How can a small protein cover an oily patch that is ringed with charges? Burying nonpolar side chains is favorable, but a charged group that loses its water needs a polar partner in return. This is the problem posed by a largely helical site on a VapC family toxin, part of a type II toxin-antitoxin system from Chloroflexus sp.

Target: MFTLDASVLMRRINARDPAAIVCDELLEAIRLKAIPLVEPLLVLPEVAGAFSRFFRDPMRGRVYADLLRDLPHTTYVPIDAALAQAAAELAADQFLRGADAVYAAVALRYDTTLVSLDDEHHRYLSGVIAVQTPAAALATLHGCGQVAV

Starting binder, a 69-residue miniprotein: MKKSKYDKEYIEKKLLKFIEKQLKKMKSEGVSNEYIKDIIKDLLSFFKTFGASDEVIKKAREIVKKYLQ

Structure prediction before any mutation:
């Protein structure tokens, strides 16, 4: 199971970015293999804002958030008191922004792998939760990453 | 266990229903047909990334054409 950082979901905004190709391949593999996704509900406003700002277009922001809400095989986790407390501790202990800590708290609660392109997530979270790049996650789904580490 | 048959039919139904919902919403808000076409083009590109079949994309384009005539 994966928890995808918002940037992985939105990387295709810059189609020239090599990371966009890998993120697209990962999303396709997730769908084809019916891999469960567990996302903080917070991902919806993050995507809405990011697409709206990038396109200078409020309608695109709203439409893409609606699309994410309707994605199959995805569980959206609201912030309850326990999740908020866990996220606060992760934010403080691992020097994370509040939103990033919510993703990490979801990954910790549901025992998912956080998929992220952010070097700070890899640096600060690697001893706390499983963190992979999109490329590493894709390799895991293709069986290339099945070797125990 | 593979669930691709049921997932495919379920995903296709959800994607086509989503397109109709967005078309109705944008038309009711007075959004221009050109703007709607531009937004839907991006959505269909994303649907392909999410692994929607060419047949689903073709059906979605037909729905768009019908609503924007």
């Amino acid at each position: 199971m994966f928890t995808l950082d918002a940037s992985v979901l939105m990387r295709r905004i810059n189609a020239r970015d090599p990371a966009a190709i890998v993120c697209d391949e990962l999303l396709e593999a997730i769908r084809l293999k019916a891999i469960p996704l567990v996302e903080p509900l917070l991902v919806l406003p993050e995507v809405a804002g990011a697409f709206s700002r990038f396109f200078r277009d409020p309608m695109r922001g709203r439409v893409y958030a609606d699309l994410l809400r309707d994605l199959p095989h995805t569980t959206y986790v609201p912030i309850d008191a326990a999740l908020a407390q866990a996220a606060a501790e992760l934010a403080a202990d691992q020097f994370l922004r509040g939103a990033d800590a919510v993703y990490a708290a979801v990954a910790l609660r549901y025992d998912t792998t956080l998929v992220s392109l952010d070097d700070e997530h890899h640096r600060y979270l690697s001893g706390v939760i499983a963190v992979q790049t999109p490329a590493a996650a894709l390799a895991t789904l293709h069986g290339c990453g099945q070797v125990a580490v | 266990m593979k669930k691709s048959k049921y997932d495919k039919e379920y995903i296709e139904k959800k994607l086509l229903k989503f397109i109709e919902k967005q078309l109705k919403k944008m038309k009711s808000e007075g959004v221009s047909n050109e703007y709607i076409k531009d937004i839907i083009k991006d959505l269909l590109s994303f649907f392909k990334t999410f692994g929607a079949s060419d047949e689903v994309i073709k059906k979605a384009r037909e729905i768009v054409k019908k609503y924007l005539q």

The target offers nonpolar surface at M59, V63, Y64, L67 and L71, bordered by acids such as D66 and D70 and by the arginines R12, R31 and R60. The binder meets it with its first two helices. All structures here come from computation, as does every verdict on whether binding strengthens, weakens or holds. Each mutant is built on, and compared with, the template, meaning the best design so far.

What happens when the starting binder receives Q22→H, M26→L, S45→K and F46→V?

Prediction: Affinity is expected to fall, and the template stays. No reliable bound structure emerges. In the template, Q22 hydrogen-bonds to target D66, M26 touches target M59, and F46 rests against target R12, Y64 and L67. Valine offers less surface, and K45 could bring positive charge near target R12, but the substitutions cannot be judged separately.

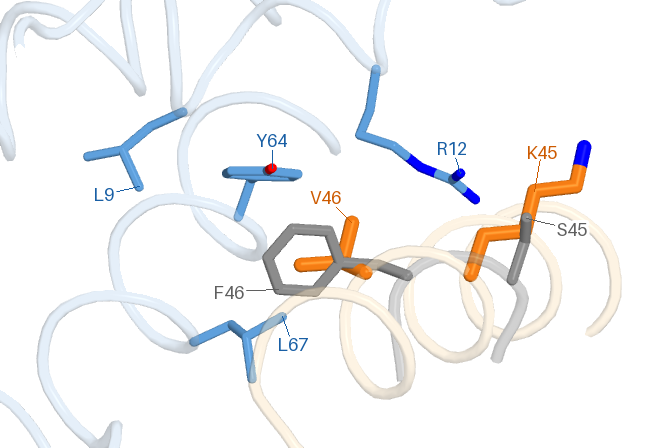
F46→V and S45→K near target R12, Y64 and L67, with old side chains gray, new ones orange and target residues blue. Each close-up shows one of several predicted models, with close polar atoms joined by dashes; the text counts only contacts that most of the models share.

What does K14→F do in the first helix?

Prediction: It is expected to enhance affinity, and this mutant becomes the template. The lysine has no lasting contact, whereas the phenylalanine lies against target L67, D70 and L71. The ring probably helps by covering nonpolar surface that the lysine leaves unused. In the second helix, binder D38 and I39 also gain contacts with target R60.

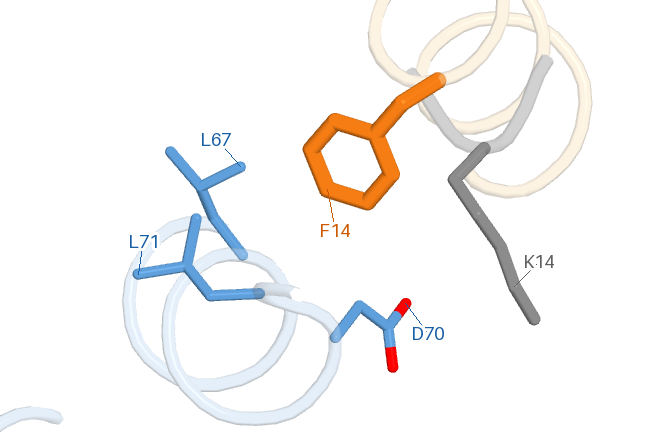
K14→F beside target L67, D70 and L71.

How does K8→R compare?

Prediction: Expected affinity is essentially unchanged, so the template keeps K8. This first-helix position stays positive, and neither side chain holds a contact with the target.

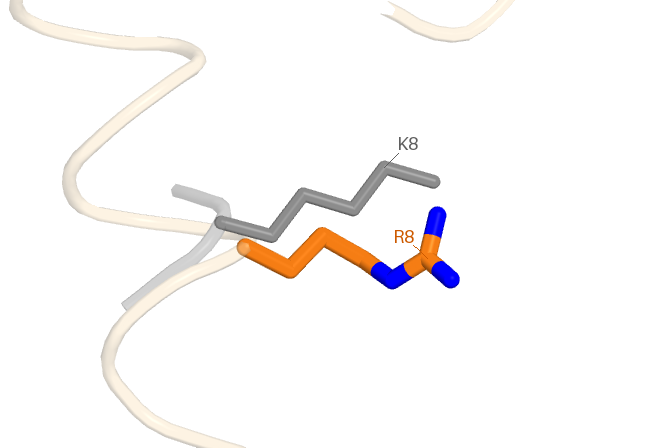
K8→R, with no target residue close enough to be drawn.

What follows from E29→G, Y35→G, L43→E and F50→L?

Prediction: This mutant is expected to reduce affinity sharply and is set aside, with no dependable binding mode. The glycines remove E29's salt bridge to target R62 and Y35's contacts with target D57 and M59, and may loosen the helices. L43→E puts a charge where leucine meets target V63 and Y64, a plausible burial penalty. The effect of replacing F50, which lies against target L27 and R31, is hidden among the rest.

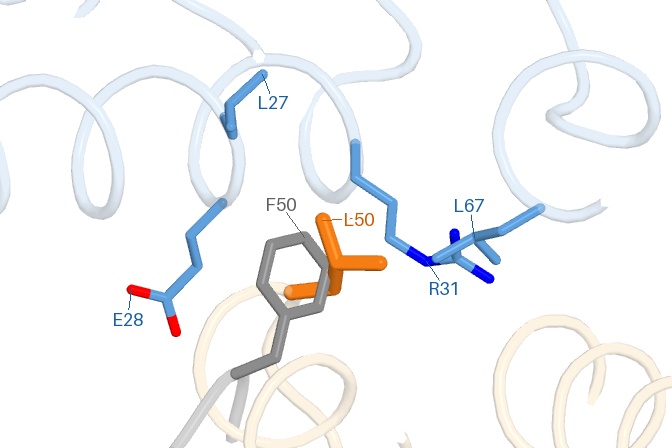
F50→L near target L27, E28, R31 and L67.

How does the binder respond to F18→L with M26→F?

Prediction: The pair is expected to reduce affinity and is not kept. The template's F18 spans target V63, D66 and L67, while M26 touches target M59. Both positions stay nonpolar, so shape may be the issue, although the mutant's placement is too uncertain to show which one matters.

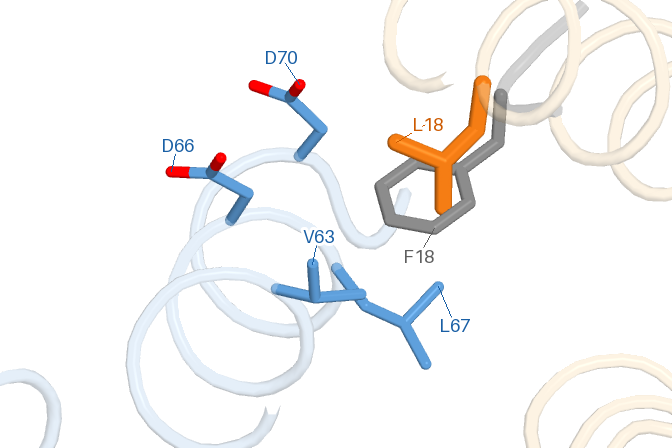
F18→L near target V63, D66, L67 and D70.

What about D7→A, Y10→E, S45→D and T49→A?

Prediction: Together they are expected to enhance affinity, and all four enter the template. In the first helix, the previously unengaged position 7 meets target L32 and A34, and E10 trades tyrosine's contact with target P72 for a hydrogen bond to target H73. In the second, D45 gains a backbone hydrogen bond with target R12. A49 settles against target D24 and L27 and bonds to target E28, backbone to backbone, where threonine only grazes target R12. Small side chains may allow a closer approach, though the credit is shared. Binder E29 loses its salt bridge.

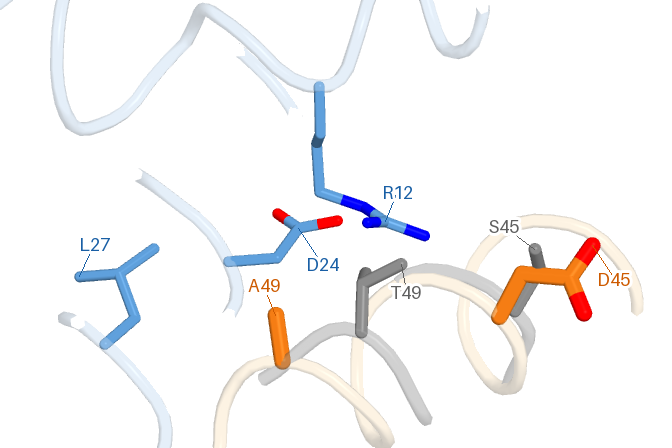
T49→A and S45→D near target R12, D24 and L27, with the old binder overlaid on the new pose.

Where do E10→M, F18→M, F46→M and F47→L lead?

Prediction: A large drop in affinity is expected, and the template stands. Methionine cannot reproduce E10's hydrogen bond to target H73, and the three replaced rings all touch target L67. Losing them together may undermine the nonpolar core, but there is no trustworthy complex to inspect.

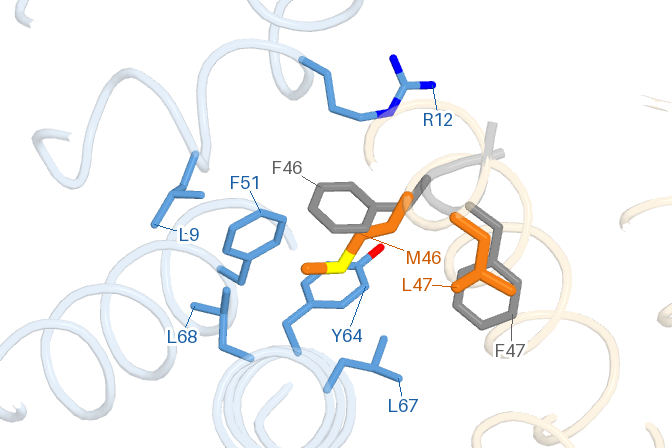
F46→M and F47→L near target R12, Y64 and L67.

What is the effect of F18→A, K25→L, Y35→F and I39→F?

Prediction: These are expected to reduce affinity greatly, and none is retained. Alanine strips away the ring beside target L67, leucine cannot continue K25's salt bridge to target D66, and F35 lacks the hydroxyl to bond with target D57. F39 adds bulk where isoleucine fits against target M59, R60 and V63. Any of these could contribute, as the binder finds no convincing position.

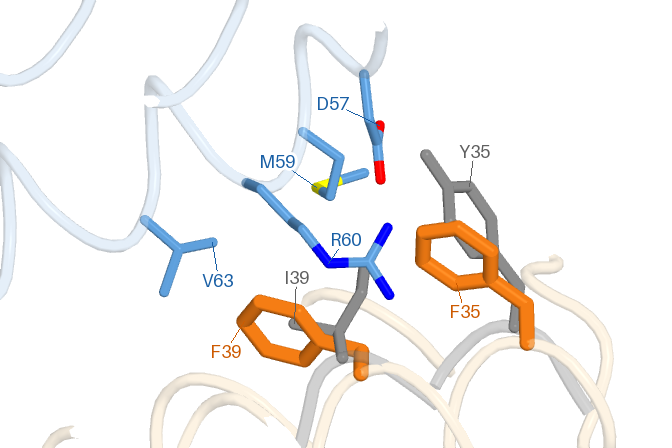
I39→F and Y35→F near target D57, M59, R60 and V63.

What does K21→M change?

Prediction: It is expected to preserve affinity, and the template retains K21. The first-helix lysine forms a salt bridge with target D70, which methionine merely brushes. That pair seems to add little overall, perhaps because target R69 places another positive charge nearby.

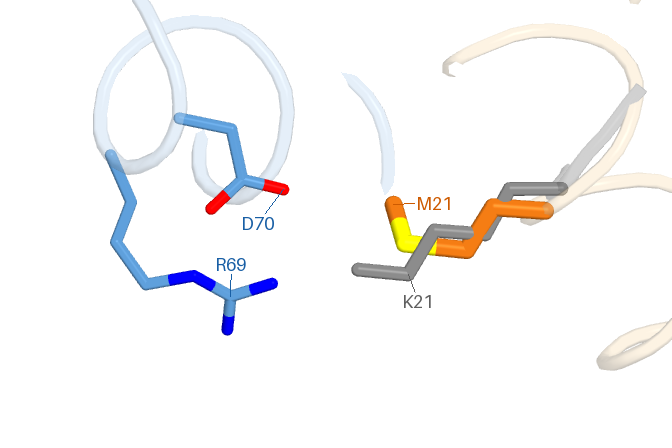
K21→M beside target R69 and D70.

And F46→I on its own?

Prediction: Affinity is expected to hold roughly level, so F46 stays. Isoleucine keeps the second helix's contacts with target R12 and Y64 but misses target L67, and binder I39, D42 and L43 each give up a contact. Evidently this position does not require a ring in this template.

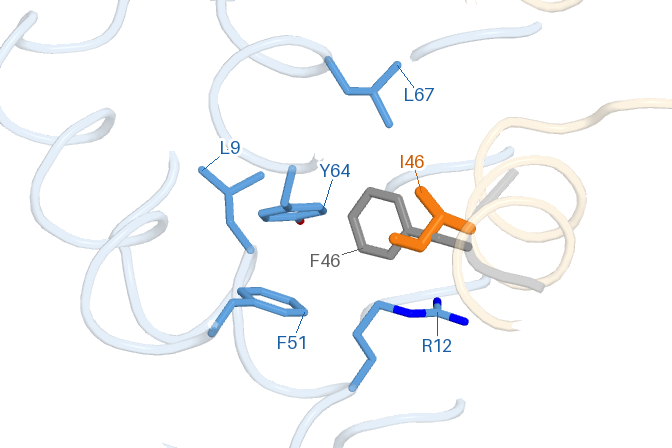
F46→I near target R12, Y64 and L67.

How do D45→Y and A49→K fare?

Prediction: Little change in affinity is expected, and neither is adopted. Y45 loses the backbone bond with target R12, and K49 only skims target D24 in place of alanine's closer contacts. These second-helix positions appear tolerant, which weakens the idea that position 49 must be small.

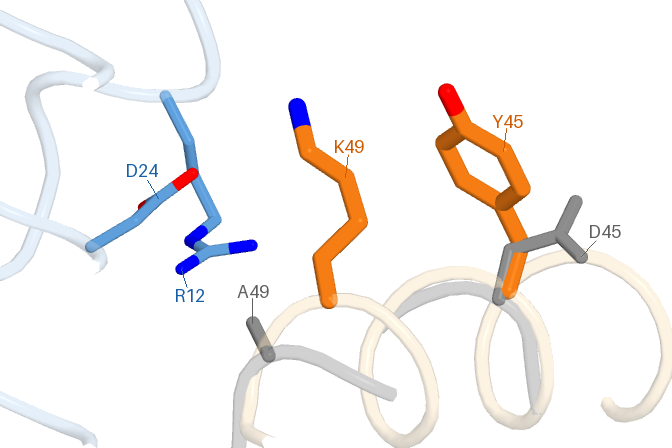
A49→K and D45→Y near target R12 and D24, with the old binder overlaid on the new pose.

What comes of A7→L, F14→L, K25→E and F50→K?

Prediction: The combination is expected to reduce affinity and is dropped. The binder shifts, and L7, L14 and E10 lose the template's contacts with target L32, L67 and H73, respectively. E25 faces target D66 with a like charge instead of a salt bridge. K50 does pair with target D24, but leaves target R31, L67 and L71. That new bridge apparently cannot offset the repulsion and lost packing.

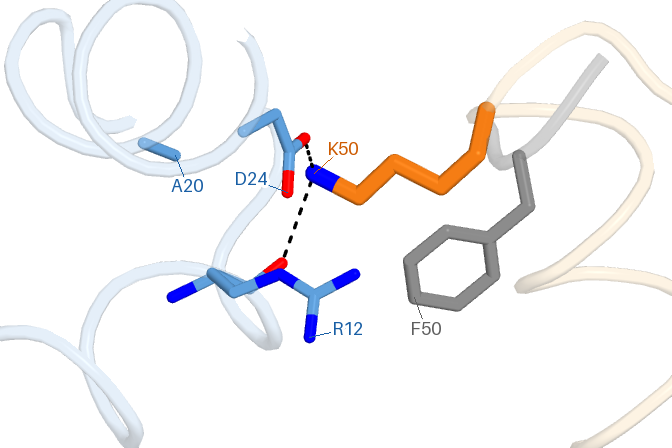
F50→K near target R12, A20 and D24, with the old binder overlaid on the new pose.

What happens with V31→A and F50→L?

Prediction: This pair is expected to enhance affinity and gives the new template. In the binder's loop, A31 sits against target M59, which valine hardly reaches. L50 keeps phenylalanine's contacts with target R31, L67 and L71, and binder E29 regains its bridge to target R62. Smaller side chains may seat the binder better, though neither is tested alone. The earlier loss involving F50→L therefore probably comes from its companions.

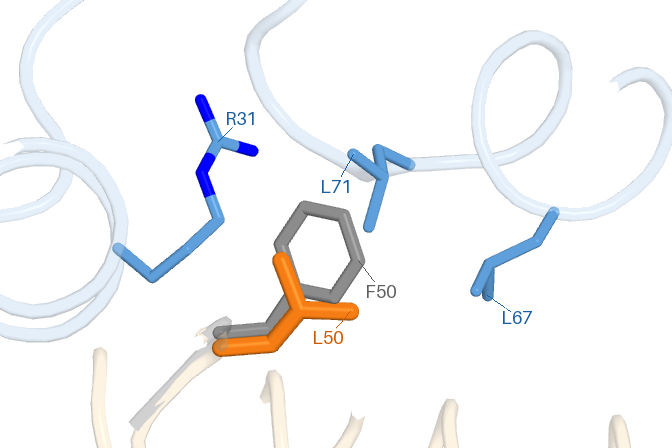
F50→L beside target R31, L67 and L71.

What do K8→E and E10→I do?

Prediction: Lower affinity is expected, so the template is unaltered. E8 largely withdraws from target L32, which lysine's long chain touches. I10 still meets target P72 but cannot hydrogen-bond to target H73. Either loss could loosen this end of the first helix.

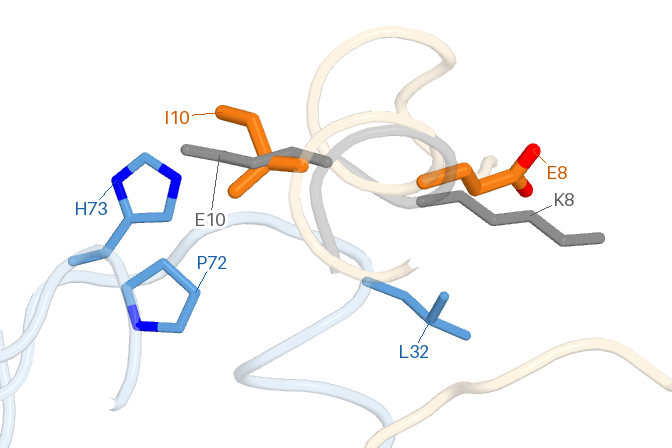
E10→I and K8→E near target L32, P72 and H73.

How does a mutant with L15→F, Q22→R and A31→P behave?

Prediction: It is expected to bind with reduced affinity and is not carried forward. R22 turns glutamine's hydrogen bond with target D66 into a salt bridge, but binder K21, K25 and E29 all lose theirs. Arginine may compete with K25 for the same acid. Meanwhile P31 leaves target M59, and F15 lacks even leucine's faint contact with target L67.

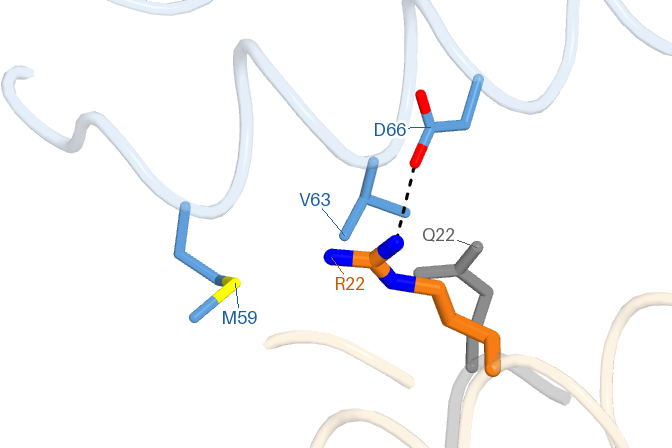
Q22→R near target M59, V63 and D66.

What results from K8→R, I11→A and M26→L?

Prediction: The trio is expected to enhance affinity, and the template takes all three. R8 and L26 maintain the contacts with target L32 and M59, respectively. A11 gives up target P72 but stays against target R31 and adds a backbone hydrogen bond with it, while binder A7 reaches target K33. Alanine may let the first helix draw closer, though its share is not isolated. Binder E29, A31 and A49 lose contacts.

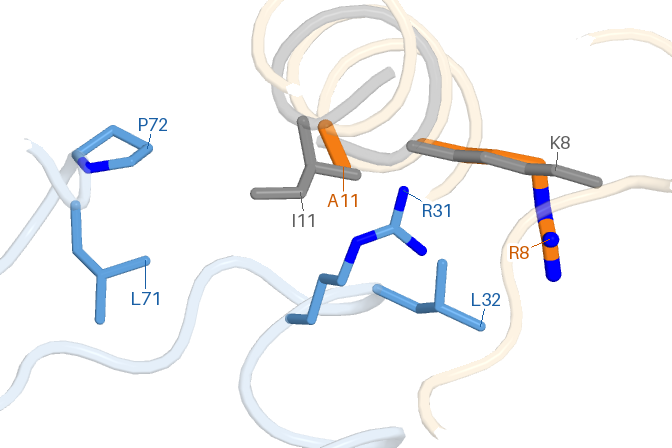
I11→A and K8→R near target R31, L32, L71 and P72.

What is the effect of K2→T, S4→E, D42→E and F46→M?

Prediction: Enhanced affinity is expected, making this the template. Positions 2 and 4 remain at most marginally involved. E42 keeps aspartate's salt bridge to target R60 and, being one carbon longer, also lies against target F55 and hydrogen-bonds to target Y64. M46 relinquishes target Y64 while holding target R12 and L67. The glutamate's reach is a plausible source of the gain, but the other substitutions may contribute.

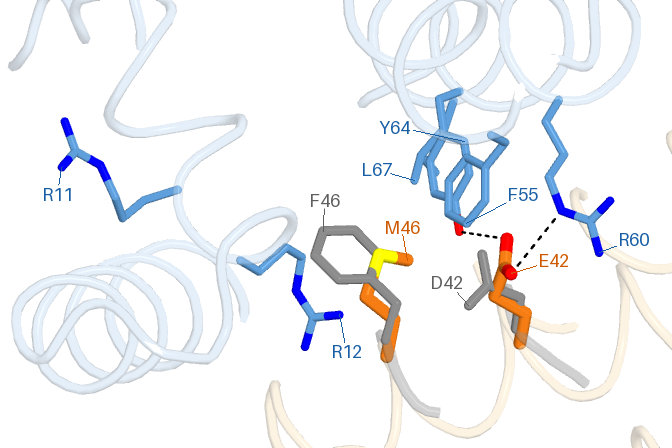
D42→E and F46→M near target R12, F55, R60, Y64 and L67.

What about E4→L, D38→E, L43→G and A49→R?

Prediction: They are expected to reduce affinity steeply, leaving the template in place. No credible complex is obtained. Glycine removes L43's contact with target V63 and Y64 and tends to destabilize a helix, making it a likely contributor. D38→E could also disturb the bridge to target R60, whereas the template's E4 and A49 have only glancing contacts.

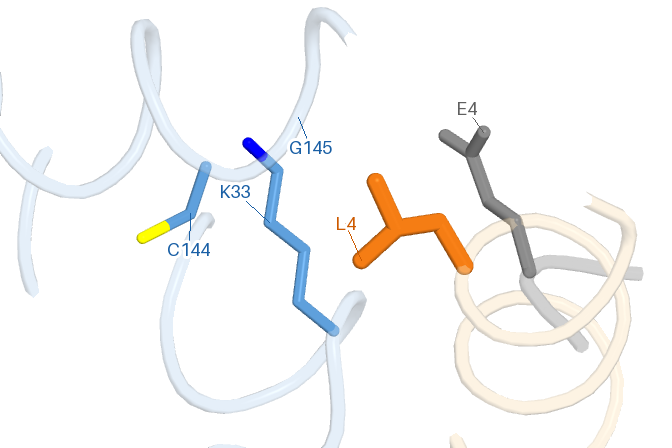
E4→L near target K33, C144 and G145.

What do E10→L, F47→D and L50→H bring?

Prediction: Affinity is expected to be much reduced, and the template is kept. L10 loses target H73. D47 forms a salt bridge with target R31 but abandons target L67, as does the neighboring M46. H50 stays against target D24 and E28, yet loses target L27 and the backbone bond with target R31. Here too, a new charge pair seems poor compensation for lost packing and hydrogen bonds.

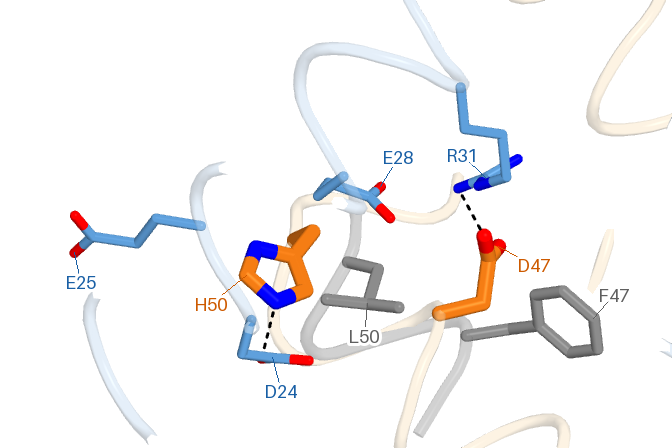
L50→H and F47→D near target D24, E28 and R31, with the old binder overlaid on the new pose.

The best design overall is the template completed by K2→T, S4→E, D42→E and F46→M. Its interface is modelled with confidence, and its expected affinity is far above that of the starting binder.

Final binder: MTKEKYAREEAEKFLLKFIEKQLKKLKSEGASNEYIKDIIKELLDMFKALGASDEVIKKAREIVKKYLQ

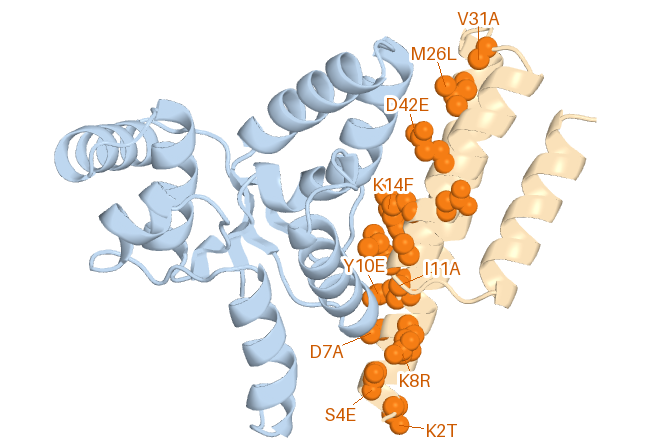
The final complex, with the target pale blue, the binder pale orange and side chains that differ from the start as orange spheres.

What does this target want from a binder? The predictions favor a nonpolar core over target V63, Y64, L67 and L71, supplied by binder F14, F18, I39, L43, M46 and F47. The ring at position 14 has the clearest support, since it is beneficial as a lone substitution. Every mutant replacing F18, L43 or F47 is expected to lose affinity, though always alongside other changes. Position 46 accepts phenylalanine, isoleucine or methionine, and position 50 accepts phenylalanine or leucine.

Around that core, the predictions favor matched polar groups: binder E10 for target H73, Q22 and K25 for target D66, Y35 for target D57, and D38 and E42 for target R60, with the longer acid at 42 also reaching target Y64. Alanine at binder positions 7, 11 and 31 accompanies expected gains, while positions 21, 45 and 49 show some freedom. The predictions argue against glycine in the contacting helices, an acid facing target D66, and charges at binder positions 43, 47 or 50, even when they offer a new salt bridge.